The target is the sporulation protein YabP from Clostridia, or possibly one domain of it. The site lies along its beta strands and neighbouring loops, and the binder is a nanobody of 121 residues. Every structure and binding effect described here is a computed prediction, not a measurement.

Target sequence: MPAKEPEPKKIVKDVPHTVVMQNRERMTITGVNDVESFNEEIISVSTSVGYVIVKGTGLHINKLSLDDGELMVEGYIDGLNYTDKIDSHGKTSGFLGKMFK

Starting nanobody: QVQLVESGGGLVQAGGSLRLSCAASGFTSSDLWVYWYRQAPGKEREWVAAINTGDGSTRYADSVKGRFTISRDNAKNTVYLQMNSLKPEDTAVYYCNVLSRTSSGRLRQYWGQGTQVTVSA

The predicted pose of the binder on its target:
Amino acid sequence: MPAKEPEPKKIVKDVPHTVVMQNRERMTITGVNDVESFNEEIISVSTSVGYVIVKGTGLHINKLSLDDGELMVEGYIDGLNYTDKIDSHGKTSGFLGKMFK
Amino acid sequence: QVQLVESGGGLVQAGGSLRLSCAASGFTSSDLWVYWYRQAPGKEREWVAAINTGDGSTRYADSVKGRFTISRDNAKNTVYLQMNSLKPEDTAVYYCNVLSRTSSGRLRQYWGQGTQVTVSA
Repeated sequence: MPAKEPEPKKIVKDVPHTVVMQNRERMTITGVNDVESFNEEIISVSTSVGYVIVKGTGLHINKLSLDDGELMVEGYIDGLNYTDKIDSHGKTSGFLGKMFK
Repeated sequence: QVQLVESGGGLVQAGGSLRLSCAASGFTSSDLWVYWYRQAPGKEREWVAAINTGDGSTRYADSVKGRFTISRDNAKNTVYLQMNSLKPEDTAVYYCNVLSRTSSGRLRQYWGQGTQVTVSA
């Protein structure tokens, strides 16, 4: 079958945003619109309430269901930050990230 | 169309070895994270190993470190899982998994059908 794109950009079902952390090894995030970028150290997630930046070591995506708005990340999790802006590399913009000292 | 096909599973005695293959097609990116997972009867799916096809970075679950080696052959679009010193607790259906973007730009997780590995005592 040919690949068919159902929509230009999927809209998350009306699912509340939650984050559940287990042992700093597993994080389940709901209200997910898309994963903007990821590697083993940083995962950048678009959610219904803004961008979420997950930082850690050995990160991998165990489960991703954008139809359900769910993402499960495993690895060793250092932290999670919210931001309203994100660049193409999944990092906060220089304006917001560098305004303070 | 994106497809993942696992092969190489089978029956082996404890202490033996198997090499699993994950042939990927329909992907245009050379920078993919490819994962191996396994699921034993009555248990949750468990992550086993991962490799980035772009830079060759590898990661392993603690339960398989030193026994399993993940590798790649980018010319064949194939990822391998070499499993040595197999134990009965390694018995499971093994799945490969890729995360890749659709034409709309949304990230999607793709799974193969799985290959059975059975390790007898």

Residues are numbered sequentially along each chain, not by an antibody scheme. All substitutions are in the binder, and each mutant is made from, and compared with, the best design so far.

Can lysine stand in for arginine in CDR3, as in R101K?

Result: The substitution is predicted to destabilize the complex severely. The binder's Arg101 forms a salt bridge with target Asp34 and hydrogen bonds to the backbone of target Val35 and Glu36, whereas the mutant has no reliable pose. Lysine keeps the charge, so the branched hydrogen-bonding head of arginine probably matters too.

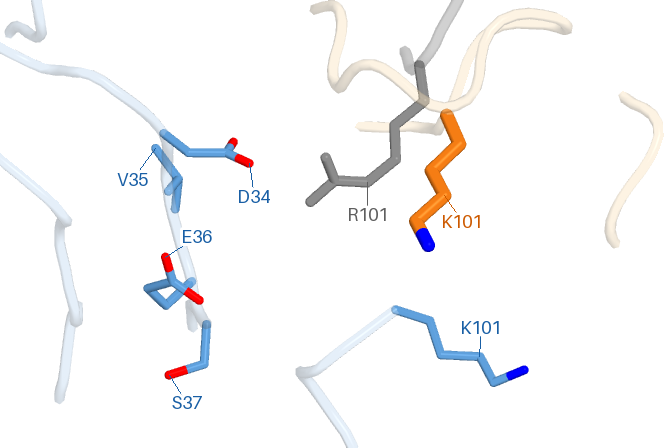
R101K near target Asp34, Val35 and Glu36, with the old side chain gray, the new one orange and target residues blue. Dashes in these pictures mark polar contacts in a single prediction; the text goes by what most predictions agree on, which may be fewer bonds.

What does L107F, also in CDR3, do?

Result: A large destabilization is predicted. Leu107 rests against target Val35, Phe38 and Leu64 while its backbone hydrogen bonds to Asp34. With phenylalanine the binder cannot be placed confidently, suggesting that a rigid ring fits this hydrophobic patch poorly.

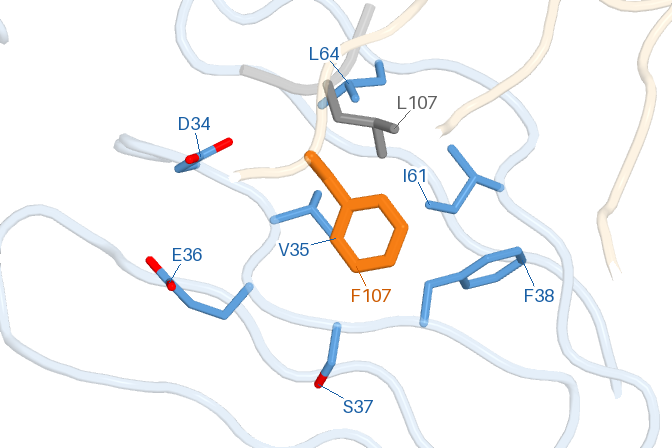
L107F beside target Val35, Phe38 and Leu64.

What if S103E adds a negative charge to CDR3?

Result: Predicted stability is essentially unchanged, and Ser103 stays. Neither side chain touches the target consistently. Contacts appear elsewhere with target Lys98, Phe100 and Lys101, but bring no net benefit.

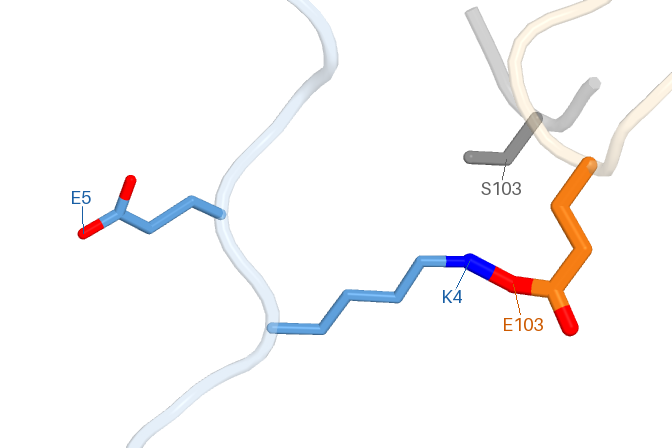
S103E with target Lys4 and Glu5.

How does Q109V, toward the end of CDR3, fare?

Result: It is predicted to destabilize the complex greatly. Gln109 hydrogen bonds to the backbone of target Asn62 and Leu64. Valine's short, nonpolar side chain cannot do this, which may be why no dependable pose emerges.

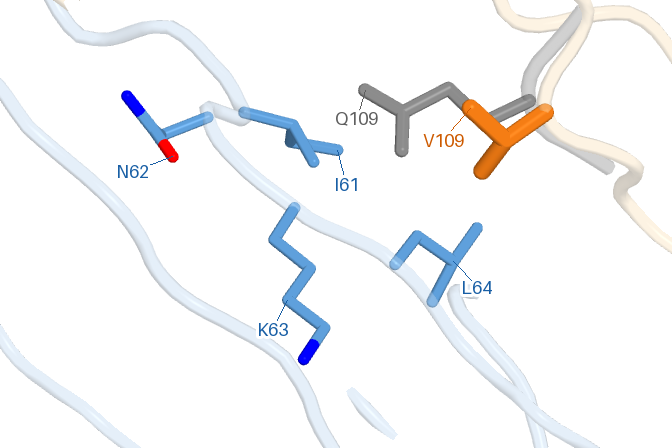
Q109V laid onto the earlier design's pose, near target Asn62, Lys63 and Leu64.

Does giving a CDR3 glycine a side chain, with G105S, matter?

Result: The mutant is predicted to be about as stable as its parent, and Gly105 is retained. Both residues only graze target Asp34, so a small side chain seems to have little to gain or disturb.

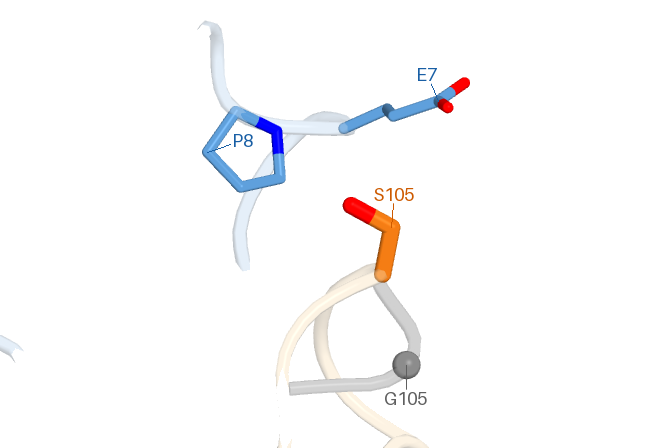
G105S with target Glu7 and Pro8.

What happens when R59S shortens a side chain in CDR2?

Result: This is predicted to stabilize the complex, and the mutant becomes the best design so far. Arg59 lies against target Glu40 and Gly58, forming a salt bridge with the glutamate; serine keeps just a hydrogen bond to it. Meanwhile binder Trp33 reaches target Phe100, and binder Arg101 settles against target Lys101. An exposed salt bridge can be worth little, and removing the long arginine may let the binder sit better against the target's C-terminal tail.

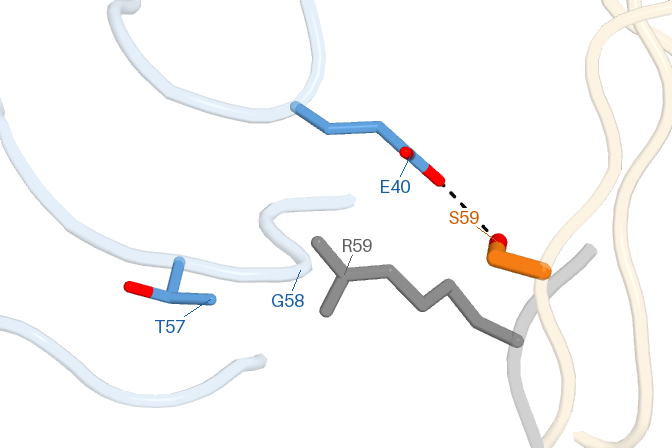
R59S near target Glu40 and Gly58.

With Ser59 in place, what does L107Y do in CDR3?

Result: The complex is predicted to be destabilized. Tyrosine still meets target Val35 and Phe38, but loses leucine's contacts with Leu64 and Phe100 and the backbone hydrogen bond to Asp34. The binder shifts, and its Arg101 loses the salt bridge. As with phenylalanine, the ring appears to be the wrong shape.

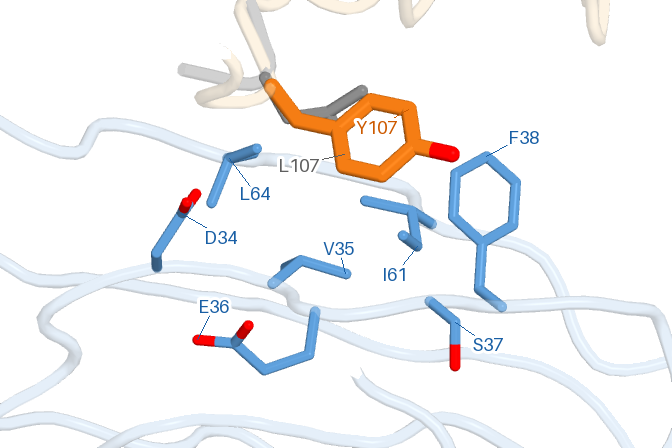
L107Y among target Asp34, Val35, Phe38 and Leu64.

Can Q109E exchange the CDR3 amide for an acid?

Result: A severe destabilization is predicted, with no trustworthy pose. Gln109 lies along target Lys63 while bonding to the backbone on either side. Glutamate has nearly the same shape but cannot donate hydrogen bonds, so donation to backbone carbonyls is probably what the site requires.

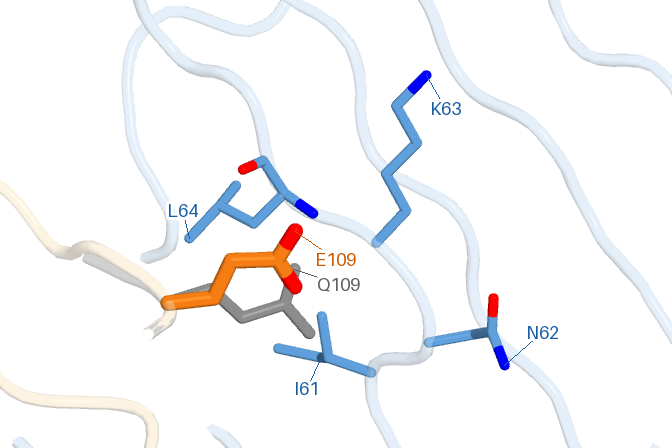
Q109E beside target Asn62, Lys63 and Leu64.

What follows from reversing a CDR3 charge with R106D?

Result: The reversal is predicted to destabilize the complex. Arg106 leans on target Leu66, while aspartate makes no lasting contact, and neighbouring Leu107 loses its backbone hydrogen bond to target Asp34. Aspartate is probably too short, and may be repelled by nearby acidic residues.

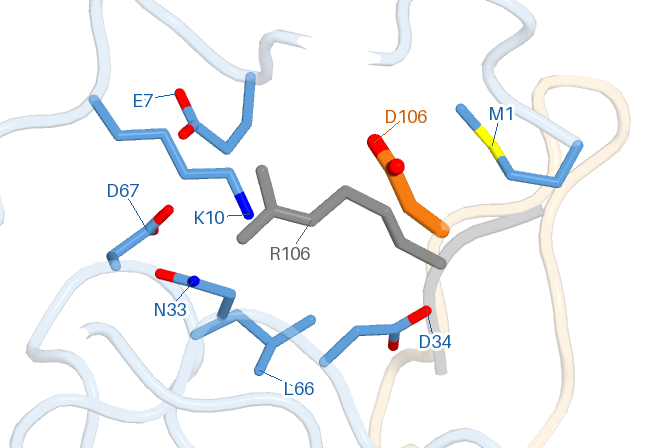
R106D with target Asn33, Asp34, Leu66 and Asp67.

How about a large aromatic side chain in CDR3, with Q109W?

Result: This is predicted to be strongly destabilizing. Glutamine's bonds to the backbone of target Asn62 and Leu64 give way to an uncertain pose. Tryptophan has a hydrogen bond donor, but its bulky ring presumably cannot present it as the slender amide does.

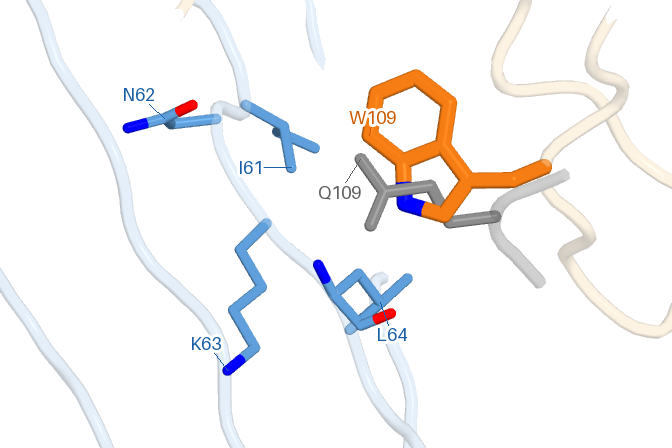
Q109W near target Asn62, Lys63 and Leu64.

What does D55Y bring to CDR2?

Result: It is predicted to stabilize the complex, and Tyr55 joins Ser59 in the best design so far. Asp55 only brushes target Lys98, whereas tyrosine lies against it, plausibly using its ring to cover the lysine's hydrocarbon stem. Binder Asp31 gains contact with target Phe100, and binder Tyr35 with target Ile61, including a backbone hydrogen bond. Ser59 loses its bond to target Glu40, which therefore seems dispensable.

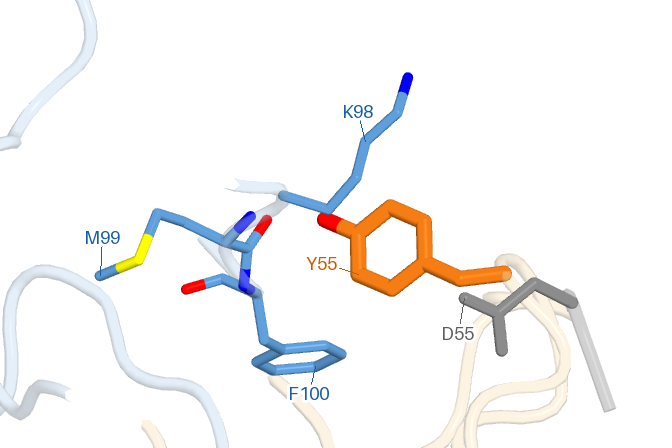
D55Y beside target Lys98, Met99 and Phe100.

What if the same position becomes serine, through Y55S?

Result: The prediction is a destabilized complex, so Tyr55 stays. Serine has no persistent contact with target Lys98, and binder Asp31 leaves target Phe100. Since both aspartate and serine fare worse than tyrosine, the benefit probably comes from the ring's reach and surface rather than just from removing a charge.

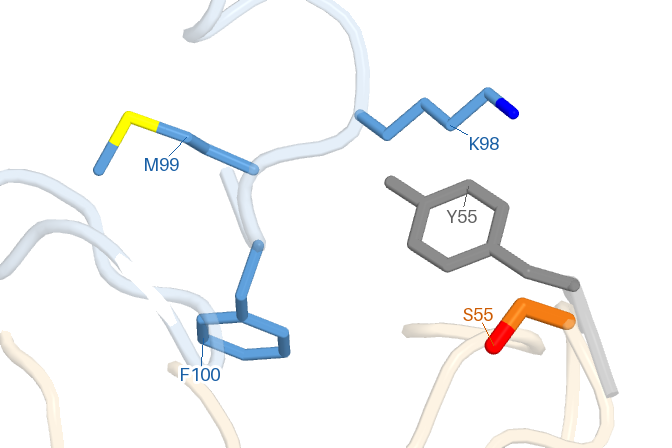
Y55S with target Lys98, Met99 and Phe100.

What happens when R101G removes a CDR3 side chain altogether?

Result: The substitution is predicted to destabilize the complex greatly. By now binder Arg101 engages target Lys101 as well as Asp34, Val35 and Glu36. Glycine offers nothing to replace that network and may also loosen the loop; the modelled binder finds no clear placement.

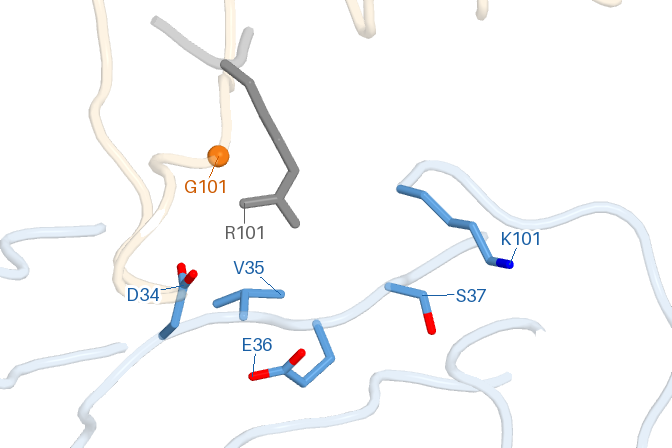
R101G laid onto the earlier design's pose, near target Asp34, Val35, Glu36 and Lys101.

How does swapping aromatics in CDR1, with W33Y, turn out?

Result: The swap is predicted to stabilize the complex, and Tyr33 enters the best design so far. Trp33 rests on target Phe38 and Glu40. Tyrosine keeps Phe38, meets Phe100 and hydrogen bonds to Glu40, while binder Ser57 gives up its own bond to that glutamate. A ring tipped with a hydroxyl seems well suited to a spot where aromatic and acidic residues meet.

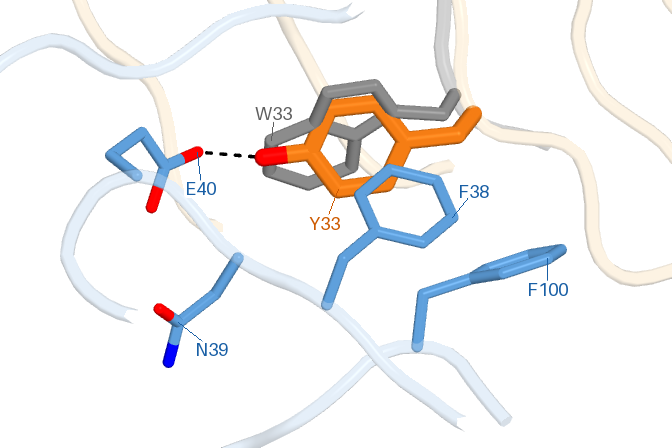
W33Y among target Phe38, Glu40 and Phe100.

What about a positive charge at that position, with Y33R?

Result: Here the complex is predicted to be greatly destabilized. Arginine keeps target Phe38 and forms a salt bridge with Glu40, but loses Phe100. Binder Asp31 and Tyr55 also lose their hold on the target's tail. The ion pair apparently cannot make up for an aromatic ring.

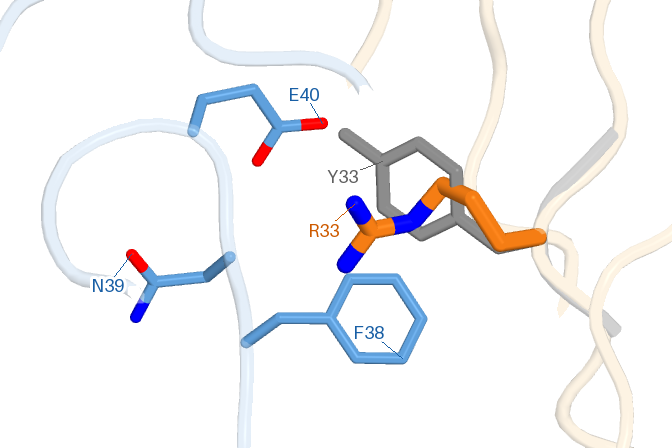
Y33R near target Phe38 and Glu40, with the old binder laid onto the new pose.

Can tyrosine take arginine's place in CDR3, through R101Y?

Result: A large destabilization is predicted. Tyrosine hydrogen bonds to the backbone of target Val35, Glu36 and Ser37 and touches Phe38, but the Asp34 salt bridge is gone. The binder moves, shedding contacts with target Lys98, Phe100 and Lys101. Taken with lysine and glycine, this suggests that the position needs arginine's charge and hydrogen-bonding geometry together.

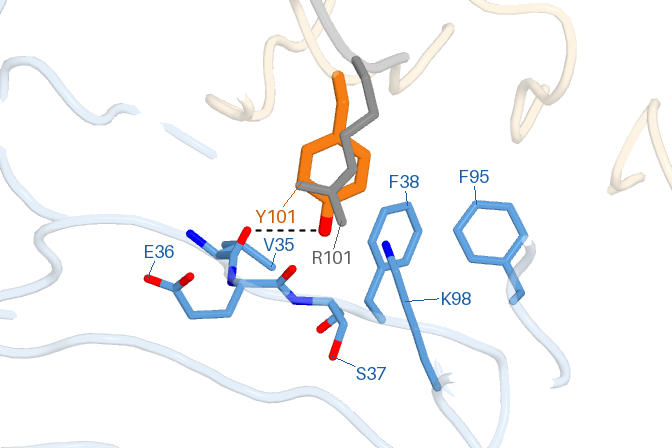
R101Y near target Val35, Glu36, Ser37 and Phe38, with the old binder laid onto the new pose.

Does exchanging isomers in CDR1, with L32I, make a difference?

Result: It is predicted to destabilize the complex sharply. Leu32 only skims target Phe100; isoleucine makes no consistent contact, and binder Asp31 loses Phe100 too. These small changes do not explain so large an effect, though branching closer to the backbone might alter the shape of CDR1.

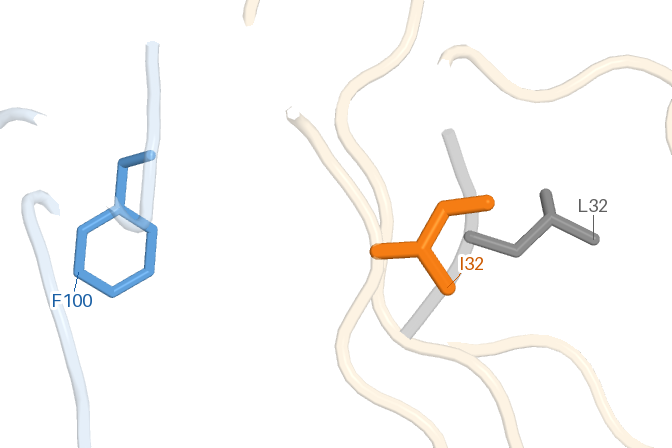
L32I with target Phe100.

How does a small polar residue do in CDR3, with Q109T?

Result: The complex is predicted to be far less stable. Threonine hardly reaches target Leu64, glutamine's hydrogen bonds to the target backbone disappear, and binder Asp31 and Tyr55 lose contacts with the tail. Threonine can donate a hydrogen bond, but is probably too short to deliver it here.

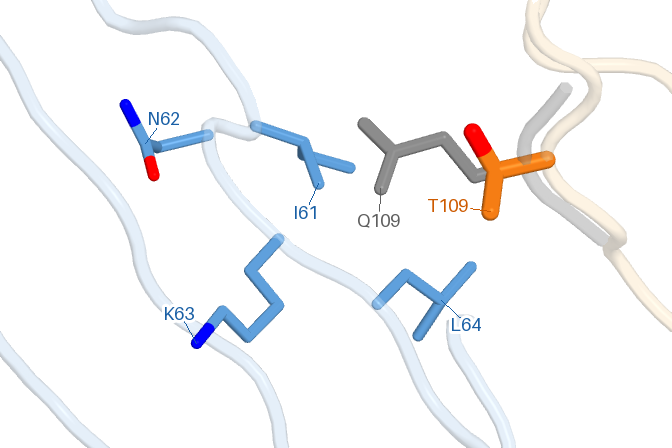
Q109T beside target Asn62, Lys63 and Leu64.

What does an extra methyl group in CDR2, from S57T, do?

Result: No appreciable change in stability is predicted, and Ser57 is kept. Serine grazes target Glu40, and threonine grazes Lys98 instead. Binder Asp31 loses target Phe100 and binder Tyr55 loses target Met99, so those particular contacts seem not to be essential.

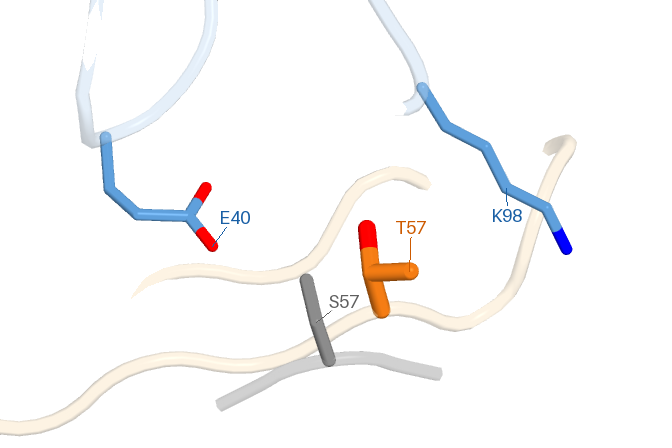
S57T with target Glu40 and Lys98.

The best design overall carries W33Y/D55Y/R59S. It is predicted to form a much more stable complex than the starting nanobody, and its interface is modelled with confidence.

Final nanobody: QVQLVESGGGLVQAGGSLRLSCAASGFTSSDLYVYWYRQAPGKEREWVAAINTGYGSTSYADSVKGRFTISRDNAKNTVYLQMNSLKPEDTAVYYCNVLSRTSSGRLRQYWGQGTQVTVSA

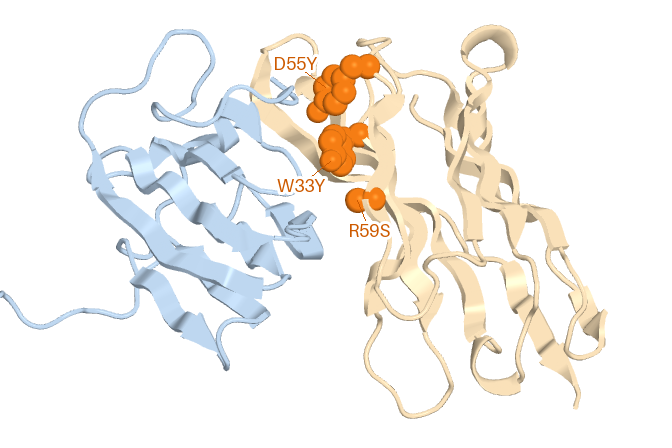
The whole final complex, with the target pale blue, the binder pale orange and the side chains that differ from the start as orange spheres.

What, then, does this target want from a binder? The predictions favor a CDR3 matched closely to the target's strands. Binder position 101 needs arginine, pairing with target Asp34 and bonding to the adjacent backbone. Position 109 needs glutamine, with the reach and donor group to meet the backbone of target Asn62 and Leu64. Leucine at 107 fits the patch formed by target Val35, Phe38 and Leu64, and arginine is preferred to aspartate at 106. Binder Tyr35, Tyr37, Glu44, Trp47 and Leu99 also contact the target, but their contributions are untested.

The predicted gains lie in CDR1 and CDR2: tyrosine at binder position 33 to join target Phe38, Glu40 and Phe100, tyrosine at 55 to lie along target Lys98 and Met99, and serine rather than arginine at 59. Positions 57, 103 and 105 tolerate the substitutions tried, without benefit.

The predictions argue against aromatic rings at 107, against small polar residues at 55, and against choosing arginine at 33 or 59 merely to pair with target Glu40. They also warn against assuming that a similar residue is safe, since R101K, Q109E and L32I are each predicted to destabilize the complex greatly.